Side-chain swaps in a minibinder against a GIY-YIG domain-containing protein

The target was a GIY-YIG domain-containing protein from Alphaproteobacteria.

Target sequence: MLLAGGFEHTADWVLVSGDLRPSEVLPKRRGVYAFMKDDDALYVGVATMGLAKRLYFYGRPGVTQRTSQRIGAALKAELEAGATIRIFTASPPDLEWNGLPVAGDAGLELGLIQTFRPPWNLRSSKAASSPGSL

Starting minibinder sequence: NLPETETERELRASSRREQLQDWLGGFRESLARLRAHPLRGSEVGREVIAAREAEVADVEAQLAQ

Backbone model:
Amino acid sequence: MLLAGGFEHTADWVLVSGDLRPSEVLPKRRGVYAFMKDDDALYVGVATMGLAKRLYFYGRPGVTQRTSQRIGAALKAELEAGATIRIFTASPPDLEWNGLPVAGDAGLELGLIQTFRPPWNLRSSKAASSPGSL
Amino acid sequence: NLPETETERELRASSRREQLQDWLGGFRESLARLRAHPLRGSEVGREVIAAREAEVADVEAQLAQ
Repeated sequence: MLLAGGFEHTADWVLVSGDLRPSEVLPKRRGVYAFMKDDDALYVGVATMGLAKRLYFYGRPGVTQRTSQRIGAALKAELEAGATIRIFTASPPDLEWNGLPVAGDAGLELGLIQTFRPPWNLRSSKAASSPGSL
Repeated sequence: NLPETETERELRASSRREQLQDWLGGFRESLARLRAHPLRGSEVGREVIAAREAEVADVEAQLAQ
């Protein structure tokens, strides 16, 4: 459960006059985010430039920003179909393992993707390395 | 209609190039942290690194335009 892991429900994705936007002001701090449809994680990512800066751009992706275009389009399609898509965020600290640095955000991103197998993450990766031949 | 956030106002005011440079810095930092991560060689680690590499390349391509 994301809430038990220290994630917060920060906002929902909404359409405002056809534009994809978060429903609430997002924090400026860096962190990990997950887009949730009910209890299903659709996408997990990391915002090292800041949560607000990363998430706002899903509604305004650049012409070469293929991942942002794909995820933004998928979000719009879900919202047009009447789904509620929630934005959960966390800002984990960095950790150590036997004196070796472990980036908390990278580790949380990898762990959540491995655990929840979000369909929007795995469809963008090389199929030969995906569990279940995604 | 929802009020414009401070972040939305800042993005509207900054040039597209400045916005992309912030993103590039963020994506590059995330990629470096993934490449240094103990799980970088795992199946998921390799997939996420490849995806982040593509994100960096896409921002680089837009800045080159």

All structures were predicted and all binding outcomes inferred from them; nothing was measured.

1. In simulations of the complex, the G45S+D58Y variant was predicted to bind far less favorably than the starting design, which remained the current lead. In the binder's third helix, Asp58 had formed a salt bridge with target Arg66 and hydrogen bonds along the target's Thr64 to Arg66 segment, whereas Tyr58 only rested against Gln65. Ser45 pressed on target Leu110, which the glycine had merely grazed, and binder Gly26 and Phe27 lost their contacts. Both the missing polar bonds and crowding at position 45 could have contributed.

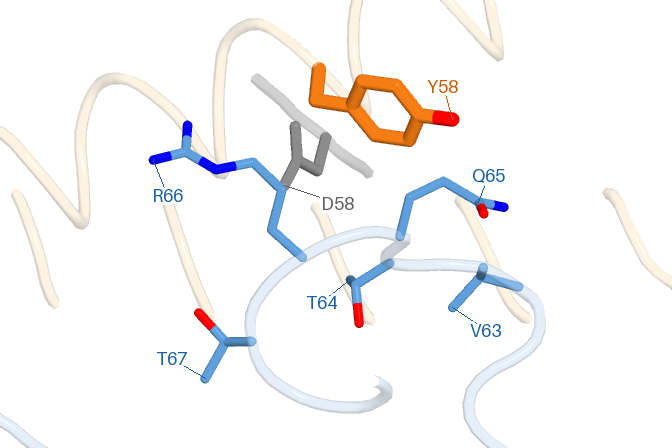
The D58Y swap, with the old side chain in gray, the new one in orange and target residues Val63 to Thr67 in blue. In every panel, a dashed line is a polar contact in that particular model; some don't hold up in repeat predictions, and the text doesn't count them.

2. The predicted effect of Q21R was to leave binding about as it was. Neither glutamine nor arginine at this second-helix position made a lasting contact with the target, so the added charge probably had nothing to act on. Binder His37 and Pro38 lost their packing against target Val102 without evident cost. The current lead was kept.

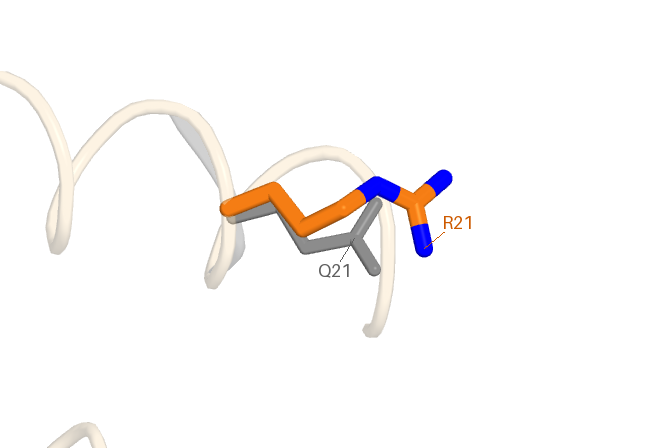
The Q21R swap, with no target residue near enough to be drawn.

3. Bearing E6Q+R52I, the binder was predicted to bind much less strongly, and the candidate was dropped. Glu6 in its first helix had paired with target Lys28, and Arg52 in its third with target Glu109. Both swaps removed the charge that a salt bridge requires, a plausible cause of the decline. The candidate could not be placed reliably on the target, however, so its new contacts were unknown.

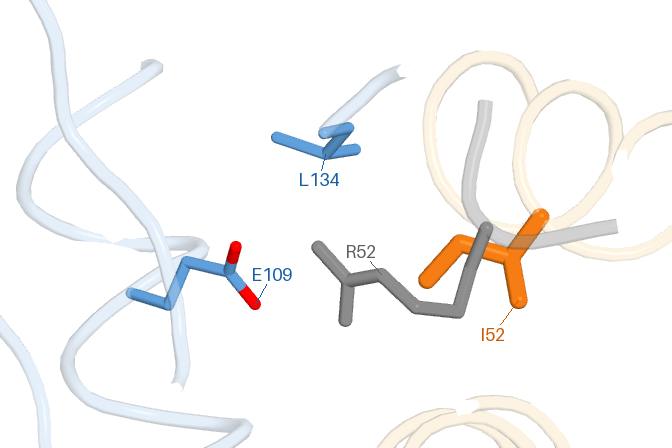
The R52I swap beside target Glu109 and Leu134.

4. Calculations indicated that R33T disfavored complex formation relative to the current lead. Arg33, in the binder's second helix, had bridged to target Asp94 and Asp105 and lain against Ala103, while the much shorter threonine only brushed this surface. A few contacts elsewhere also disappeared. Reaching the acidic pair was apparently worth more than relieving any repulsion from nearby target Arg30, and the arginine stayed.

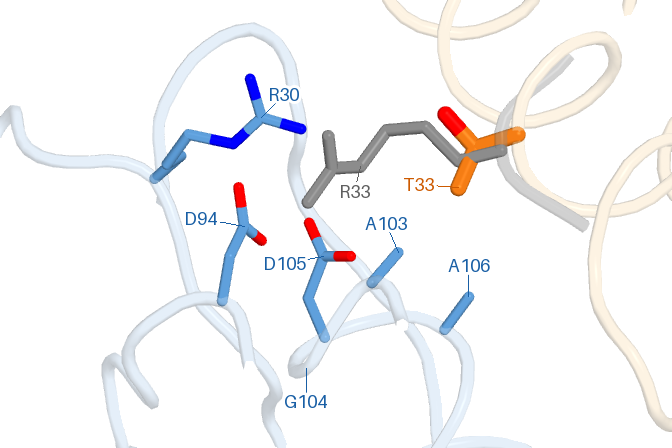
The R33T swap among target Arg30, Asp94 and Ala103 to Ala106.

5. In models of the complex, the L34I variant was expected to bind less favorably than the current lead and was set aside. Leu34 of the binder's second helix had sat against target Ala106 and Leu110, but isoleucine scarcely reached either. The two side chains are equal in size and similarly nonpolar, which suggested that shape mattered: isoleucine branches nearer the backbone and presents a narrower tip.

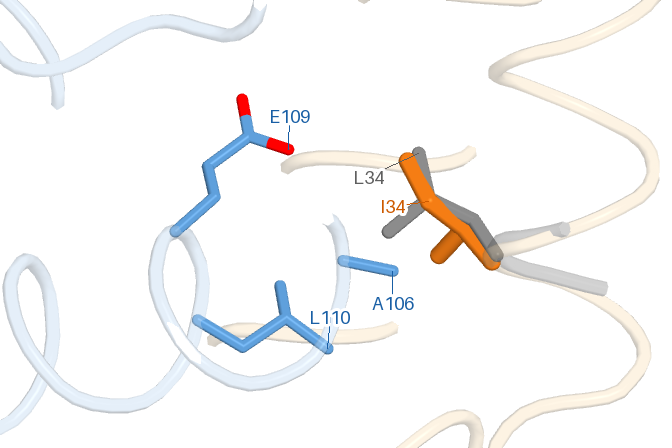
The L34I swap facing target Ala106, Glu109 and Leu110.

6. The computed effect of P38E was to weaken binding. Pro38, in the loop between the binder's second and third helices, had leaned on target Val102. Glutamate found no stable partner, and neighboring binder His37 also let go of Val102, while contacts near the binder's N-terminus thinned. A flexible, charged residue probably suited this nonpolar spot less well than a rigid ring, and the proline was retained.

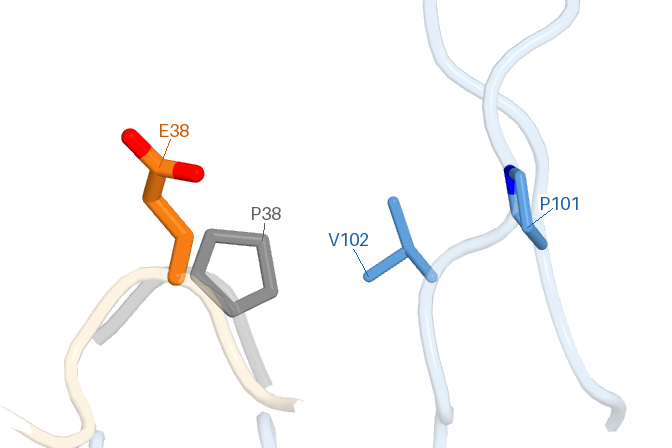
The P38E swap near target Pro101 and Val102.

7. With L11F+D58Y, the binder was expected to bind less strongly, and neither swap was adopted. In the first helix, Phe11 extended the leucine's contact with target Tyr56 to Lys53, Phe57 and Arg60. Binder Tyr58 lay against target Gln65 and Arg66 but again lacked the aspartate's polar bonds, and binder Glu55 lost its salt bridge to target Arg54. A second decline involving D58Y cast suspicion on the tyrosine, although it had not been tested alone.

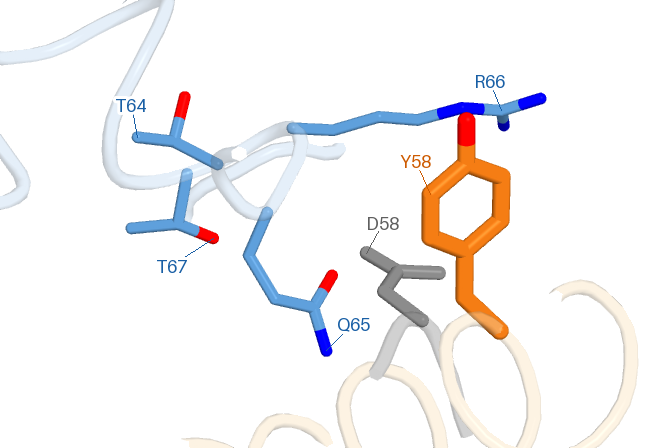
The D58Y swap alongside target Thr64, Gln65, Arg66 and Thr67.

8. Calculations indicated that R16K+W23L favored complex formation, and this candidate became the current lead. Both positions lay in the binder's second helix. Lys16 gave up the arginine's hydrogen bond to the backbone of target Arg60. Leu23 likewise lost the tryptophan's bond to the backbone of target Lys53, but kept its packing against Arg54 and Phe57 and added Met49. The smaller nonpolar side chain may have fitted this patch more comfortably, but the gain could not be assigned to either swap.

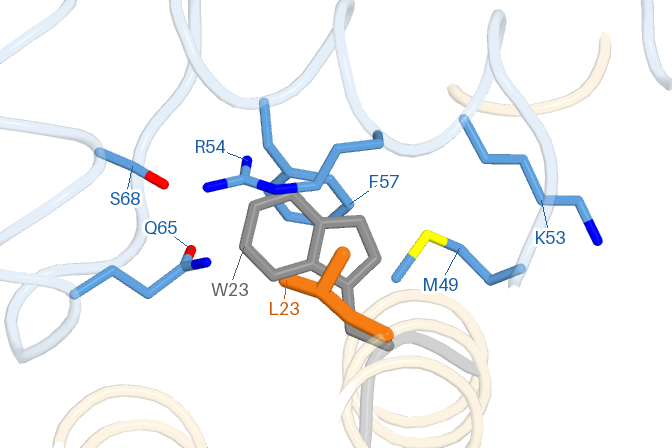
The W23L swap with target residues including Met49, Lys53, Arg54 and Phe57.

9. In simulations, the R52D variant was predicted to bind less favorably than the current lead and was discarded. The salt bridge from binder Arg52 to target Glu109 vanished, the aspartate made no persistent contact, and binder Leu23 slipped off target Arg54. A short acidic side chain cannot pair with glutamate as arginine does. This single swap supported the value of a positive charge here, which E6Q+R52I had only suggested.

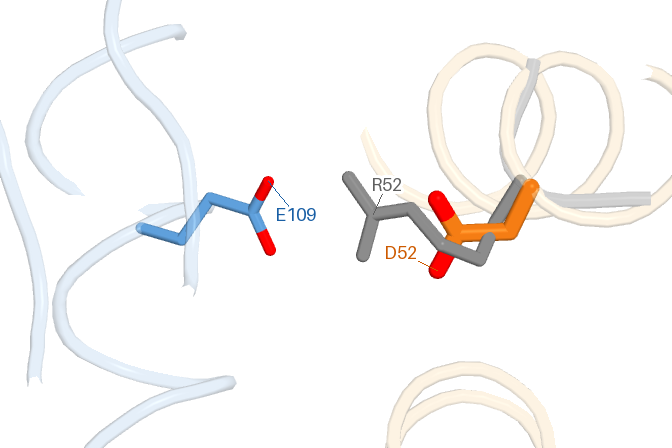
The R52D swap opposite target Glu109.

10. What D58E did to predicted binding was strengthen it, and the swap joined R16K+W23L in the current lead. Binder Glu58 lost the aspartate's salt bridge to target Arg66 but kept the hydrogen bond to that residue's backbone. It added bonds to both the backbone and side chain of target Thr67, along with packing against Gln65 and Thr67. The extra methylene probably let the carboxylate reach these hydrogen-bond donors, implying that they mattered more than the charge pair.

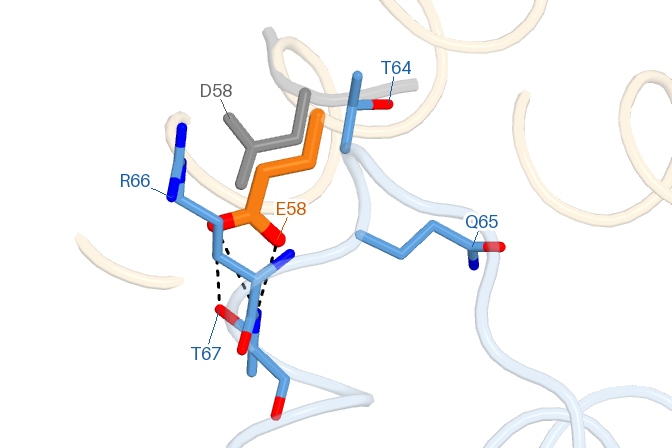
The D58E swap against target residues Thr64 to Thr67.

11. Bearing T5S, the binder bound with essentially unchanged predicted strength. Thr5, in the binder's N-terminal loop, had no consistent target contact in the model of the current lead, and serine had none either. Removing a methyl group from so loosely engaged a position seemed to matter little, and the swap was not carried forward.

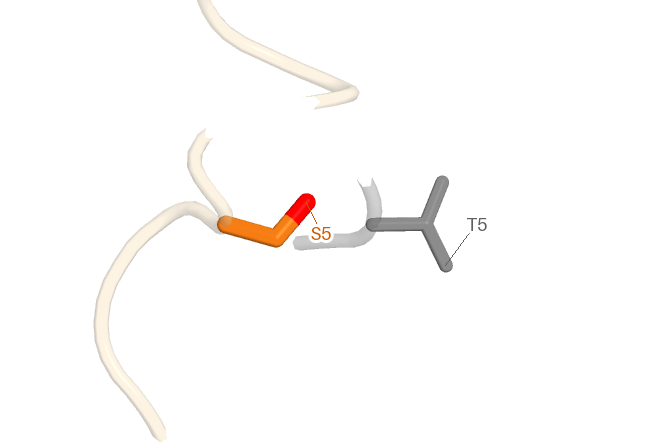
The T5S swap, with the old binder superimposed on the new pose and no target residue close enough to appear.

12. According to the calculations, D22I favored complex formation, and it was added to the current lead. Asp22, in the binder's second helix, had formed a salt bridge with target Lys53, whereas isoleucine settled against target Met49. Binder Leu2 gained contacts with target Val16, Arg21 and Ser23, although binder Leu20 and Leu23 lost some packing. Covering the methionine may have been worth more than the ion pair, since charged groups pay a price for shedding water.

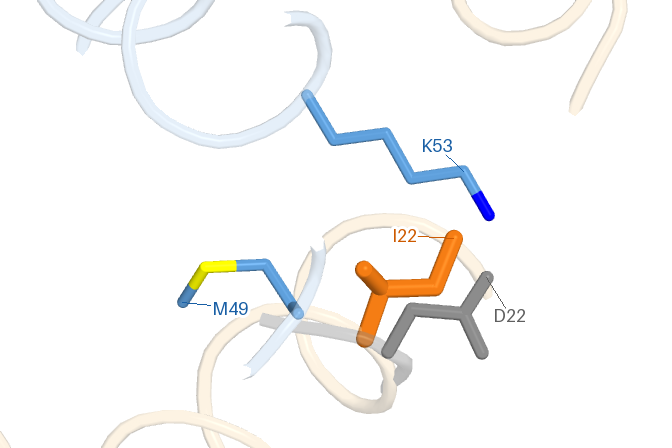
The D22I swap with target Met49 and Lys53.

13. In the simulated complex, the L11F+G26S variant was predicted to bind less favorably than the current lead, which was retained. Binder Phe11 touched target Lys53, Tyr56 and Phe57, just as the leucine did by then. In the second helix, Ser26 kept the glycine's backbone bond to target Thr48 and added hydrogen bonds to Thr48 and the Met49 backbone. Binder Phe27 and Glu58 each lost some packing, but other contacts appeared, so the contacts did not readily explain the decline.

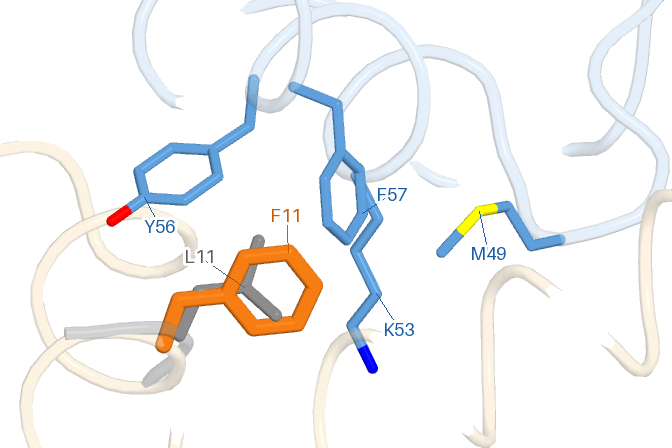
The L11F swap among target Met49, Lys53, Tyr56 and Phe57.

14. The predicted effect of L11I+I22R was to weaken binding greatly, and the candidate was rejected. Binder Ile11 still met target Lys53 and Tyr56 but no longer reached Phe57. Binder Arg22 abandoned the contact with target Met49 and brought a positive charge close to target Lys53. Repulsion and reduced nonpolar packing were both likely causes, though their shares could not be separated.

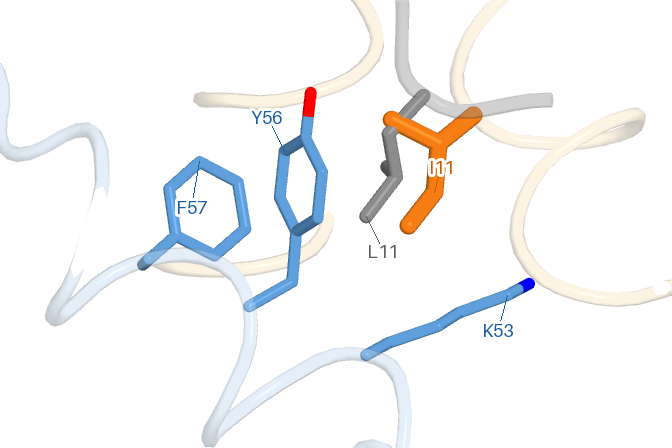
The L11I swap beside target Lys53, Tyr56 and Phe57.

15. Carrying T7Q+G45Y, the binder was computed to bind far less strongly, leaving the current lead in place. In the first helix, Gln7 kept the threonine's contact with target Ala52 but lost Lys53. Binder Tyr45 pushed against target Leu110, and the salt bridges from binder Glu6 and Glu47 to target Lys28 and Arg117, respectively, disappeared. As with G45S, a side chain at position 45 may have shifted the binder, but each of these swaps came with a second change.

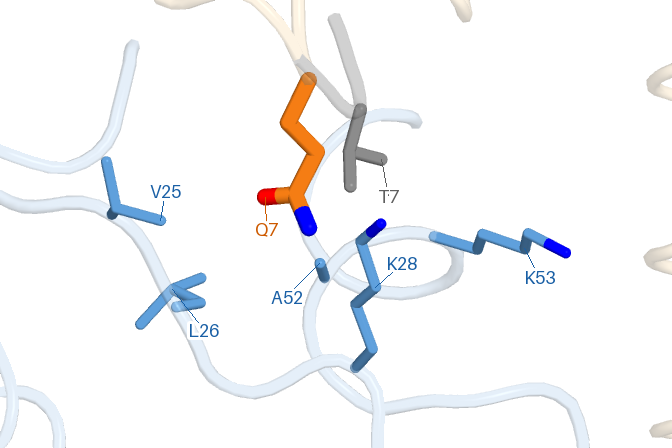
The T7Q swap near target Val25, Leu26, Lys28, Ala52 and Lys53.

16. Calculations indicated that E8Y disfavored complex formation, and it was not kept. Glu8, in the binder's first helix, had formed a salt bridge with target Arg21 while resting on Tyr56. Tyrosine touched both residues but could not supply the charge, and binder Leu2 also lost its backbone hydrogen bond to Arg21. Aromatic packing was apparently a poor substitute for this ion pair.

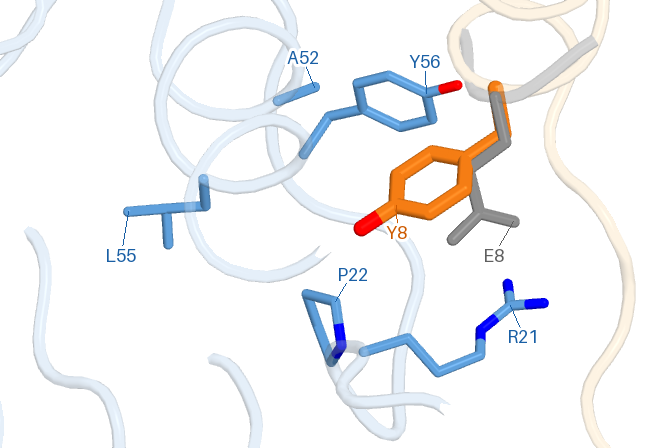
The E8Y swap with target Arg21, Pro22, Ala52, Leu55 and Tyr56.

The best design overall was candidate 12, which carried R16K+D22I+W23L+D58E. It was predicted to bind far better than the starting design, and its interface was modelled with confidence.

Final sequence: NLPETETERELRASSKREQLQILLGGFRESLARLRAHPLRGSEVGREVIAAREAEVAEVEAQLAQ

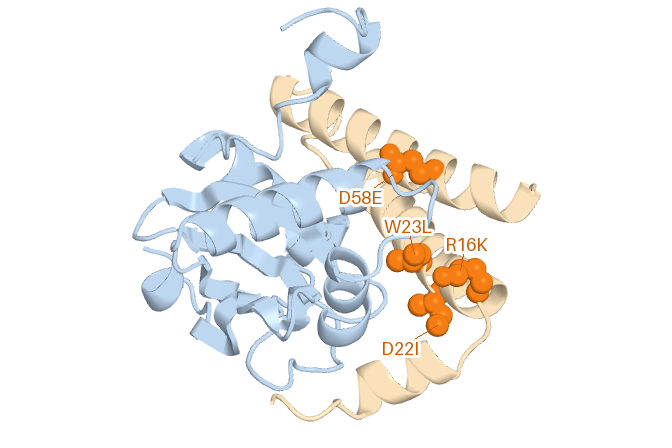
The whole final complex, with the target in pale blue, the binder in pale orange and the side chains that differ from the start as orange spheres.

Taken together, the predictions favored a binder that covered two largely nonpolar target patches with well-fitted side chains. Binder Leu11, Ile22, Leu23 and Phe27 served the patch around target Met49, Tyr56 and Phe57, while binder Leu34, His37, Pro38 and Val48 served that around target Val102, Ala106 and Leu110. Single swaps supported isoleucine at 22, leucine at 34 and proline at 38. The predictions also favored complementary charges, with binder Glu8 facing target Arg21, binder Arg33 facing Asp94 and Asp105, and binder Arg52 facing Glu109. At binder position 58 they preferred glutamate, long enough to hydrogen-bond with target Thr67, whereas positions 5 and 21 tolerated the swaps tried.

The predictions argued against removing the charges at binder positions 8, 33 and 52, branching the side chain earlier at 34, or placing an acid at 38. On the weaker evidence of paired swaps, they also disfavored tyrosine at 58, arginine at 22, and replacement of binder Leu11, Gly26 or Gly45.